# Mutating a minibinder against bacterioferritin-associated ferredoxin

The target is bacterioferritin-associated ferredoxin from bacteria.

Target sequence: MDIESLKESIETKVYHIQPDREVPLHEHPTLDEVFYCVQGSGFGVLEDQEIELNPGDVFVAPAGKMHSIRNDEPIVLTAILIPVNRIVCHCNQVSYADIRKAMACGARTVEEIQEITGAGTGCGNCIGEIEHILSMACGCNNVSMDDAVKALHGGADTVEKMVEATGAGNGCGKCKHLLQNIIDIKR

Starting binder sequence: GEEDEKEIEEIEKEIDEIFEESKKNLDDPEELEKLIKKLYKIMEKLRDILRRNAGSEDFEIPEIALLFFVVVIRQIRFLIQRLEELQ

Folding the sequences together gives this model.
Amino acid sequence: MDIESLKESIETKVYHIQPDREVPLHEHPTLDEVFYCVQGSGFGVLEDQEIELNPGDVFVAPAGKMHSIRNDEPIVLTAILIPVNRIVCHCNQVSYADIRKAMACGARTVEEIQEITGAGTGCGNCIGEIEHILSMACGCNNVSMDDAVKALHGGADTVEKMVEATGAGNGCGKCKHLLQNIIDIKR
Amino acid sequence: GEEDEKEIEEIEKEIDEIFEESKKNLDDPEELEKLIKKLYKIMEKLRDILRRNAGSEDFEIPEIALLFFVVVIRQIRFLIQRLEELQ
């Protein structure tokens, strides 16, 4: 077990969340997030369930899974963010990174992703996930492709302007390549 | 405390044994399923340790337990993926 290598690859954060703040559903496309409740109480929220959080409880949000926090009293959470090689299509072993690379080369439809990567040609269970990935310019900062295209038409015709206009931020290095491709092909 | 530290050491040994057994049984779906069950049991032990140390000013035990929790989750995913490959 290589704990030292794991420690070097993770990021730790502490969140203090007041009950009158809404935490919108969000995802981390290539990071698992593990929450530990230090103080207070609330719920870890997934699209299909809520998990109660009391001091000592753990809530796991896998990479690409939409999640949030709901709390009726102040809650203190420690979060560990863990990089993961996310496989989107298990049948053909197509990763999130493979799909993003195809998008950075101009792919915009499920059919184009299927042709380039083979994703979704087997069992078909991953097509909905592929559609979600295609809809996002930056999953980490919740910037949709529509937002990016609107910003482009509003004058954000460089990557720097696009980041300023949309909040598309520091993701993996591949977000920058997609933003440039959107600017280049206007879609 | 000292009891939690001993349990952490025992859990580490269990994880190491499971990693070695995983390597030996990569082509045996029944054994991989047994190892996944053992990993889920280790997760429950780690949750118990984390709950017992809730509110402690000393974060050393919770930190180690959380790191082991991450290691266990990653191994479970690896074994599940391997089971899918054997289908």

All structures and outcomes here are computed predictions, and none has been measured.

## Trial 1: What does Glu12→Arg do to the starting binder?

Prediction: Affinity is expected to stay about the same. In the binder's first helix, Glu12 rests against target Met1, while arginine only grazes target Ile3. Tolerance of the charge reversal suggests that this position contributes little. The starting design remains the reference, the design each trial builds on and is compared with.

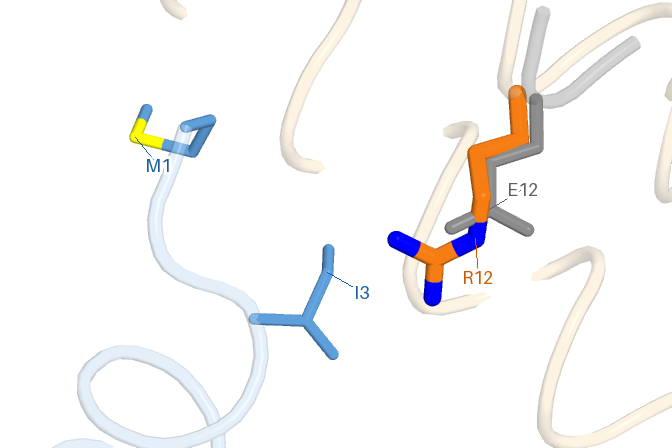
Glu12→Arg near target Met1 and Ile3, with the old side chain gray, the new one orange and target residues blue. Dashes in these pictures mark polar contacts in a single prediction; the description keeps to bonds found in a majority of the models.

## Trial 2: How does Leu50→Ser fare?

Prediction: The result is a predicted loss. Leu50, in the second helix, lies against target Tyr36 and hydrogen-bonds to it through its backbone. Serine keeps both interactions and adds a hydrogen bond to the backbone of target Gly56. That bond probably cannot repay the nonpolar surface given up beside the aromatic ring, and Leu50 stays.

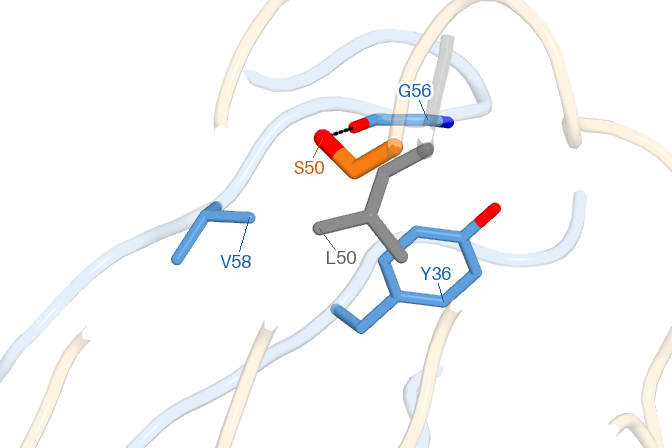
Leu50→Ser beside target Tyr36, Gly56 and Val58.

## Trial 3: What follows from Ile15→Val + Leu50→His + Glu84→Arg?

Prediction: Predicted affinity falls sharply. The shorter Val15 no longer holds target Met1. His50 touches target Tyr36 and Gly56 but lacks the backbone hydrogen bond to Tyr36. Position 84, in the third helix, only brushes target His90 with either charge. The weakened contacts at 15 and 50 are plausible causes, though their effects cannot be separated. The set is dropped.

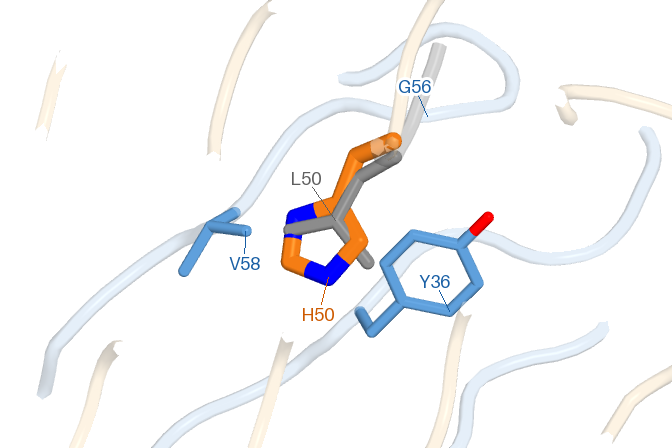
Leu50→His beside target Tyr36, Gly56 and Val58.

## Trial 4: What is the effect of Glu12→Ile + Arg47→Leu + Gln81→Asn?

Prediction: Together they give a predicted loss. Leu47, in the second helix, touches target Val58 but cannot make arginine's hydrogen bond to its backbone. Ile12 and Ile15 of the binder are both out of contact with target Met1. In the third helix, Asn81 bonds to target His90 where glutamine bonded to target Gln93. New backbone bonds to target Tyr36 apparently fail to compensate, so the reference stands.

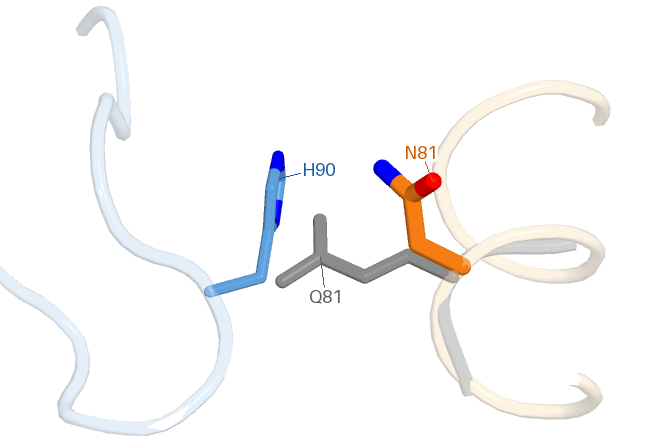
Gln81→Asn near target His90, with the old binder laid onto the new pose.

## Trial 5: Does Arg77→Lys make a difference?

Prediction: Modelled affinity is essentially unchanged. Either side chain reaches from the third helix to form a salt bridge with target Asp32, so either positive group seems adequate. Arg77 is retained.

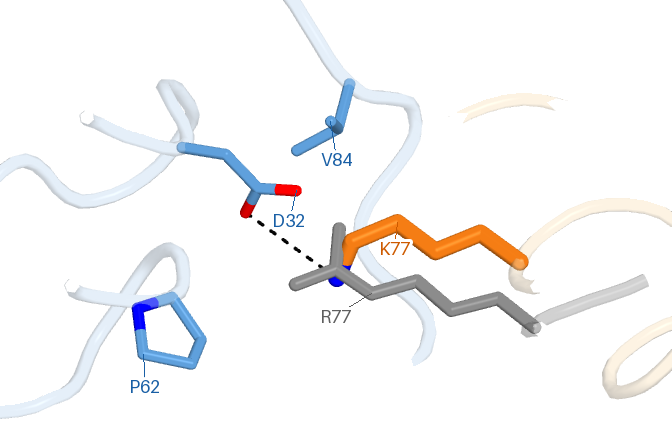
Arg77→Lys with target Asp32, Pro62 and Val84.

## Trial 6: What comes of Glu60→Asp?

Prediction: Predicted affinity rises, and this design becomes the reference. Neither residue at this third-helix position has a lasting target contact, so the effect appears indirect. Binder Ile64 now meets target Ile3, and binder Arg74 hydrogen-bonds to target Ser9. Meanwhile, binder Leu50 loses its backbone bond to target Tyr36, Pro62 leaves that ring, and Phe68 leaves target Ile3. These exchanges do not clearly explain the gain.

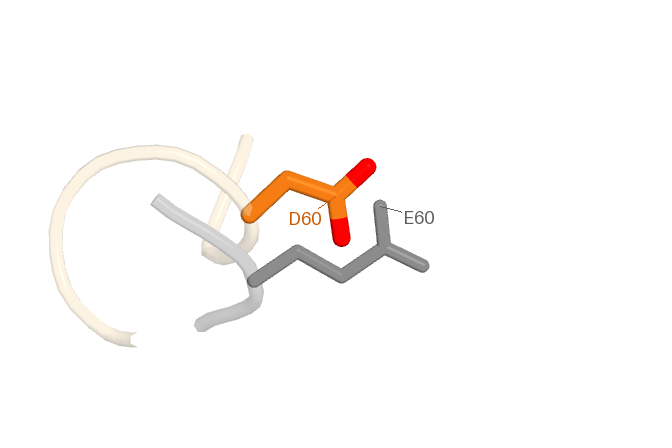
Glu60→Asp, with no target residue close enough to be drawn.

## Trial 7: How does the binder respond to Gln81→Phe?

Prediction: There is no clear predicted change. In the current reference, Gln81 only skims target Asn85 and Ile87. Phenylalanine settles against target Ile87 and Gln93, but the added contact brings no evident benefit and is not carried forward.

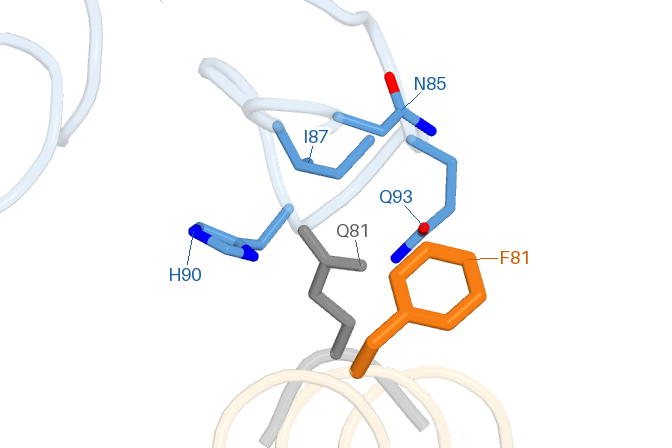
Gln81→Phe among target Asn85, Ile87, His90 and Gln93.

## Trial 8: What happens with Ile15→Glu + Leu50→Ile + Val71→Ala?

Prediction: Predicted affinity falls. Glu15 still touches target Met1, though it puts a charge beside a nonpolar side chain. Ile50 extends its contact from target Tyr36 to Gly56 and Val58. In the third helix, the smaller Ala71 keeps target Met1 but loses Leu6. The salt bridge from binder Glu63 to target Lys7 also disappears. Poorer packing on the target's first residues may contribute, but no mutation is isolated, and none is kept.

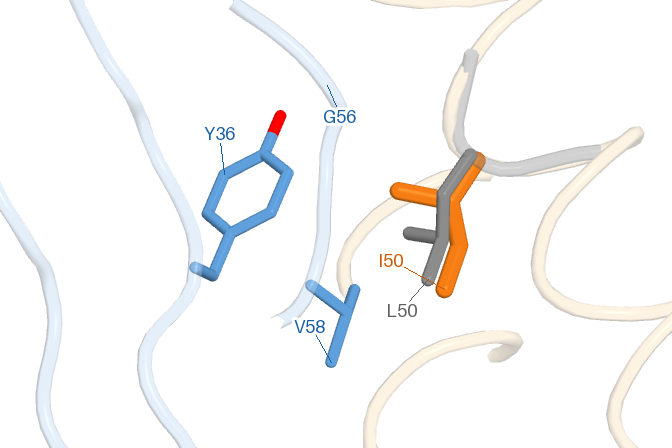
Leu50→Ile beside target Tyr36, Gly56 and Val58.

## Trial 9: Where does Glu63→Gln + Arg74→His + Arg77→Phe lead?

Prediction: It leads to a large predicted loss, and the binder shifts on the target. All three mutations remove charges from the third helix. Gln63 trades the salt bridge with target Lys7 for contacts with target Ile10, Thr12 and Ile80. His74 hydrogen-bonds to target Asp32, giving up target Ser9 and Ile82. Phe77 loses the Asp32 salt bridge and finds no stable partner. Removing both arginines near that acidic residue may be costly. The reference is unchanged.

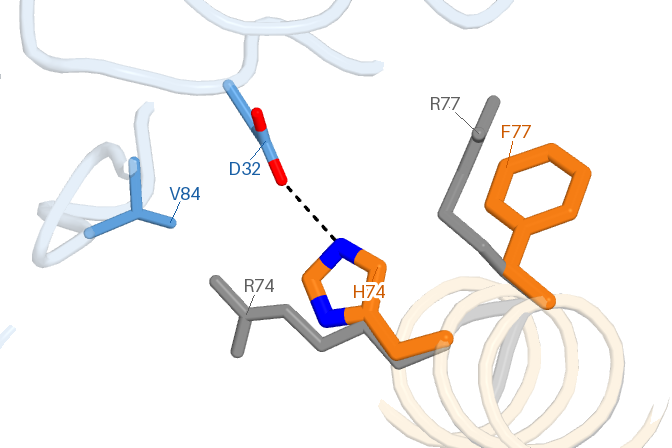
Arg74→His + Arg77→Phe near target Asp32 and Val84, with the old binder laid onto the new pose.

## Trial 10: What does Ile64→Thr change?

Prediction: A predicted loss follows. Ile64, in the third helix, makes a hydrophobic contact with target Ile3, whereas the smaller, more polar threonine just brushes target Lys7. Binder Glu63 also loses its salt bridge, and binder Val70 leaves target Ile80. Isoleucine probably helps seat the helix in this pose, and it stays.

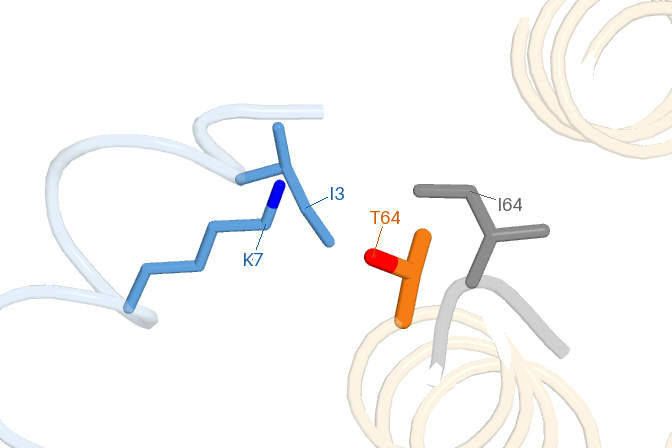
Ile64→Thr near target Ile3 and Lys7.

## Trial 11: What results from Leu50→Lys + Ala54→Arg + Phe68→Gln?

Prediction: Predicted affinity drops steeply, and the binder cannot be placed reliably on the target. In the reference, Leu50 covers target Tyr36, the loop residue Ala54 touches target Pro55, and Phe68 in the third helix meets target Met1. Making all these nonpolar residues charged or polar plausibly removes too much hydrophobic contact, although the new contacts are unknown. The set is discarded.

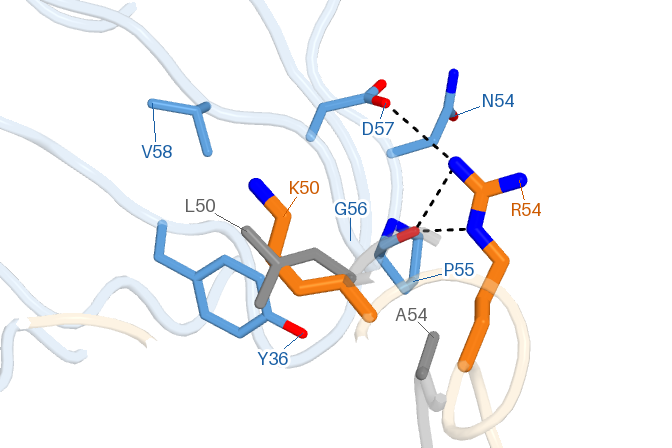
Ala54→Arg + Leu50→Lys with target Tyr36 and the stretch from Asn54 to Val58.

## Trial 12: How does Glu12→Arg + Leu67→Phe + Glu85→Lys compare?

Prediction: Computed affinity stays about level. In the third helix, Phe67 adds target Ile3 to leucine's contacts with target Leu6 and Lys7, and Lys85 lies closer against target Gln93. Arg12 again gives up target Met1. Binder Ile15 and Ile64 lose their contacts, and Glu63 its salt bridge. These changes may cancel, and the reference holds.

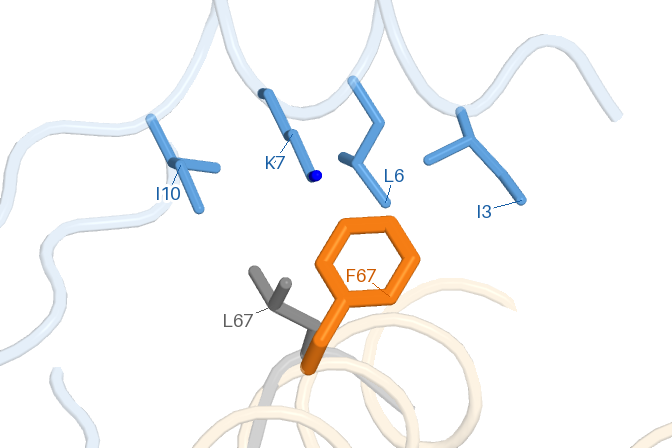
Leu67→Phe beside target Ile3, Leu6, Lys7 and Ile10.

## Trial 13: What is the outcome of Ala54→Val?

Prediction: The outcome is a predicted loss. Alanine in this loop touches only target Pro55. Valine also reaches target Tyr36, Val38 and Gly56, with a backbone hydrogen bond to Tyr36. However, binder Glu63, Val70 and Val71 lose target Lys7, Ile80 and Leu6, respectively. A closer fit at the loop may come at the third helix's expense in this design, so the reference keeps alanine.

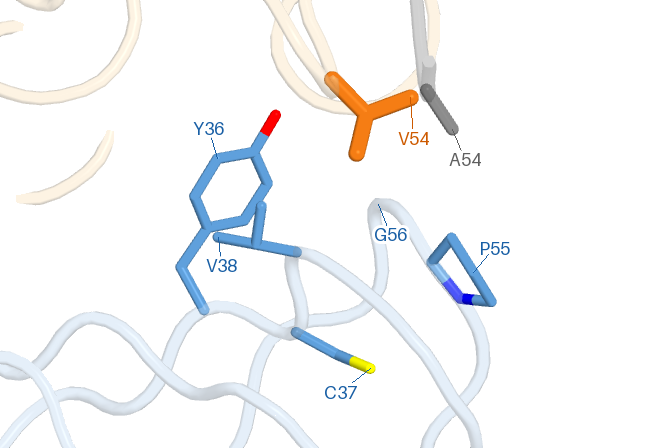
Ala54→Val among target Tyr36, Cys37, Val38, Pro55 and Gly56.

## Trial 14: What does Ala54→Val + Phe69→Tyr + Val70→Asp produce?

Prediction: The combination produces a predicted gain and becomes the reference. The binder shifts, with Val54 against target Tyr36, Pro55 and Gly56. In the third helix, Tyr69 keeps phenylalanine's contacts with target Val58 and Val60. Asp70 retains target Ile82 and exchanges Ile80 for Val34 and Asp32.

Two neighboring aspartates would normally repel, but binder Arg74 now forms a salt bridge with target Asp32 and may ease that repulsion. Binder Asp16 also gains a hydrogen bond to the backbone of target Met1. Since Val54 alone was unfavorable, the gain seems to need one or both of the other mutations.

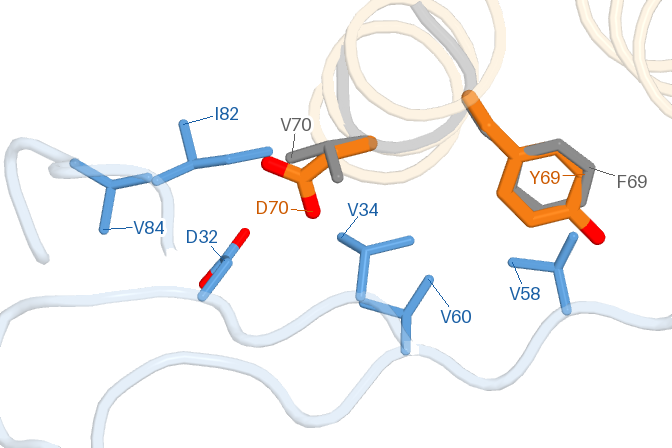
Val70→Asp + Phe69→Tyr with target Asp32, Val34, Val58, Val60, Ile82 and Val84, the old binder laid onto the new pose.

## Trial 15: What does Gln81→Phe do in this pose?

Prediction: Predicted affinity again holds steady. Gln81 now touches and hydrogen-bonds to target His90. Phenylalanine replaces that bond with packing against target His90 and Cys91, apparently an even trade. Gln81 remains.

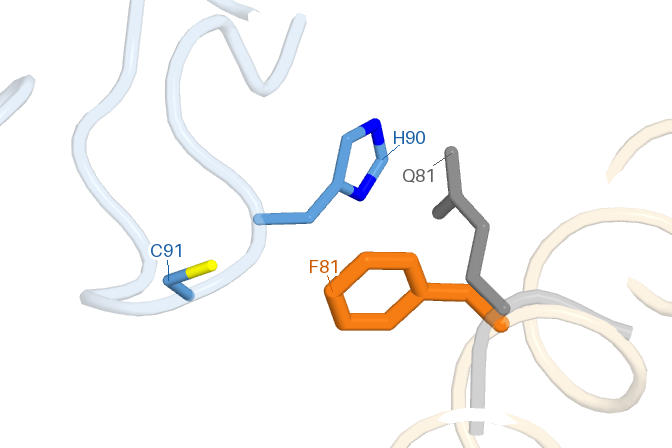
Gln81→Phe beside target His90 and Cys91.

## Trial 16: How does Glu63→Leu + Val71→Ile + Gln81→Phe turn out?

Prediction: No clear predicted gain or loss emerges. Glu63 touches target Ile10 in this pose, with no salt bridge to sacrifice, and leucine adds target Lys7 and Ile80. Ile71 meets target Met1 as valine does, while Phe81 stays on target His90 without the hydrogen bond. The extra nonpolar surface offers no net advantage and is not adopted.

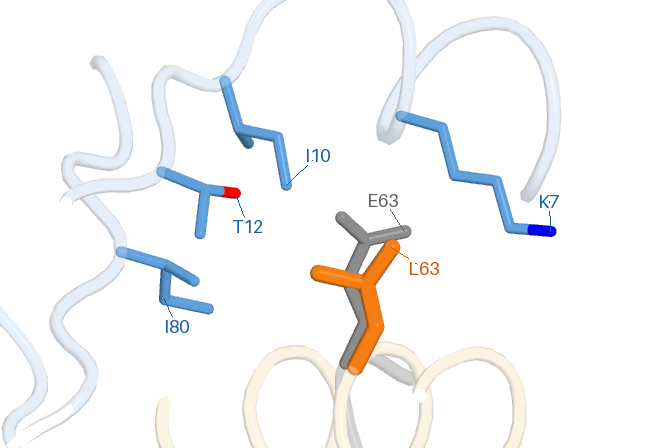
Glu63→Leu among target Lys7, Ile10, Thr12 and Ile80.

## Trial 17: What happens with Leu26→Phe + Asp70→Asn + Val71→Ile?

Prediction: Expected affinity is much the same. Loop position 26 has no lasting target contact with either residue, and Ile71 preserves the contact with target Met1. Asn70 keeps aspartate's packing and replaces the like-charge pairing with a hydrogen bond to target Asp32. This suggests that the negative charge at 70 is neither essential nor very costly. The reference stays.

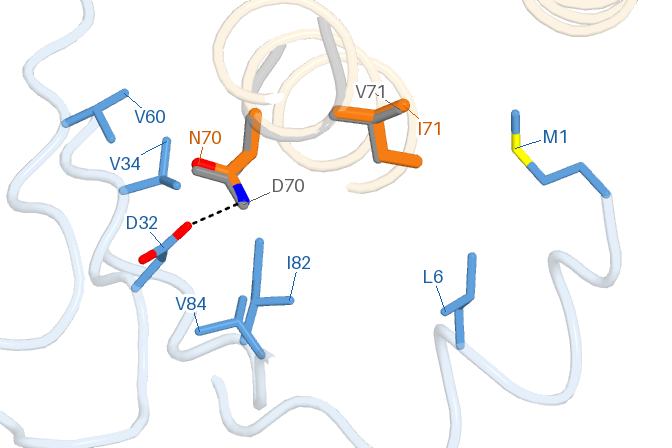
Asp70→Asn + Val71→Ile with target Met1, Leu6, Asp32, Val34, Val60, Ile82 and Val84.

## Trial 18: What is the effect of Tyr69→Asp + Arg74→Phe + Gln81→Phe?

Prediction: The predicted loss is large, and no reliable binding pose is found. Asp69 replaces the ring that covered target Val58 and Val60 with a small charged group. Phe74 cannot form the salt bridge to target Asp32, which may leave the repulsion from binder Asp70 unrelieved. Phe81 alone was neutral, so the other mutations are the likelier causes. None is kept.

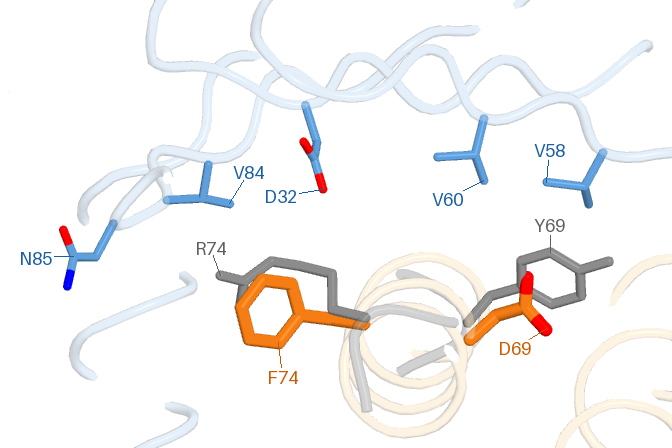
Arg74→Phe + Tyr69→Asp with target Asp32, Val58, Val60, Val84 and Asn85, the variant laid onto the earlier design's pose.

## Which design is best overall?

The design from trial 14 carries Ala54→Val + Glu60→Asp + Phe69→Tyr + Val70→Asp. It shows a large predicted gain over the start, and its interface is modelled with confidence.

Final binder sequence: GEEDEKEIEEIEKEIDEIFEESKKNLDDPEELEKLIKKLYKIMEKLRDILRRNVGSEDFDIPEIALLFYDVVIRQIRFLIQRLEELQ

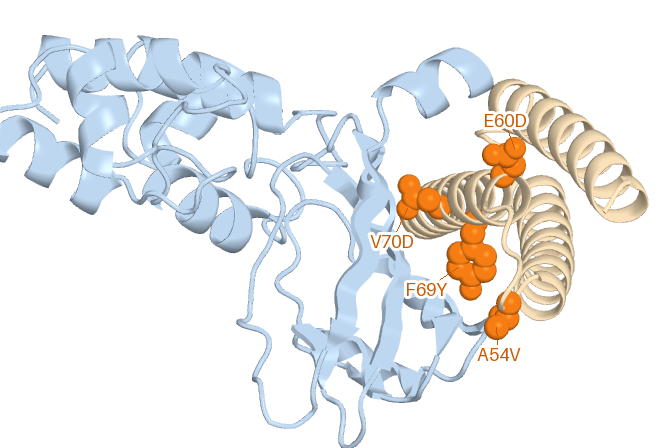
The final complex, with the target pale blue, the binder pale orange and side chains that differ from the start as orange spheres.

## What does this target want from a binder?

The predictions favor nonpolar cover for target Tyr36 and the surrounding strands. Binder Leu50, Phe59, Pro62 and Leu66 gather on that ring, and an aromatic residue at 69 covers target Val58 and Val60. Binder Ile15, Leu67, Phe68 and Val71 supply hydrophobic contacts to target Met1, Ile3 and Leu6.

They also favor a positive side chain near target Asp32, supplied by Arg77 initially and Arg74 in the final pose. There, position 70 accepts aspartate or asparagine. Aspartate is preferred to glutamate at 60 for unclear reasons, and Val54 is favored only in company with Tyr69 and Asp70.

The predictions argue against Ser50 and, in the earlier pose, Thr64. They also disfavor combinations that strip the arginines near target Asp32 or put charges on the hydrophobic contacts. Extra contact alone, as with Phe81, brings no predicted gain.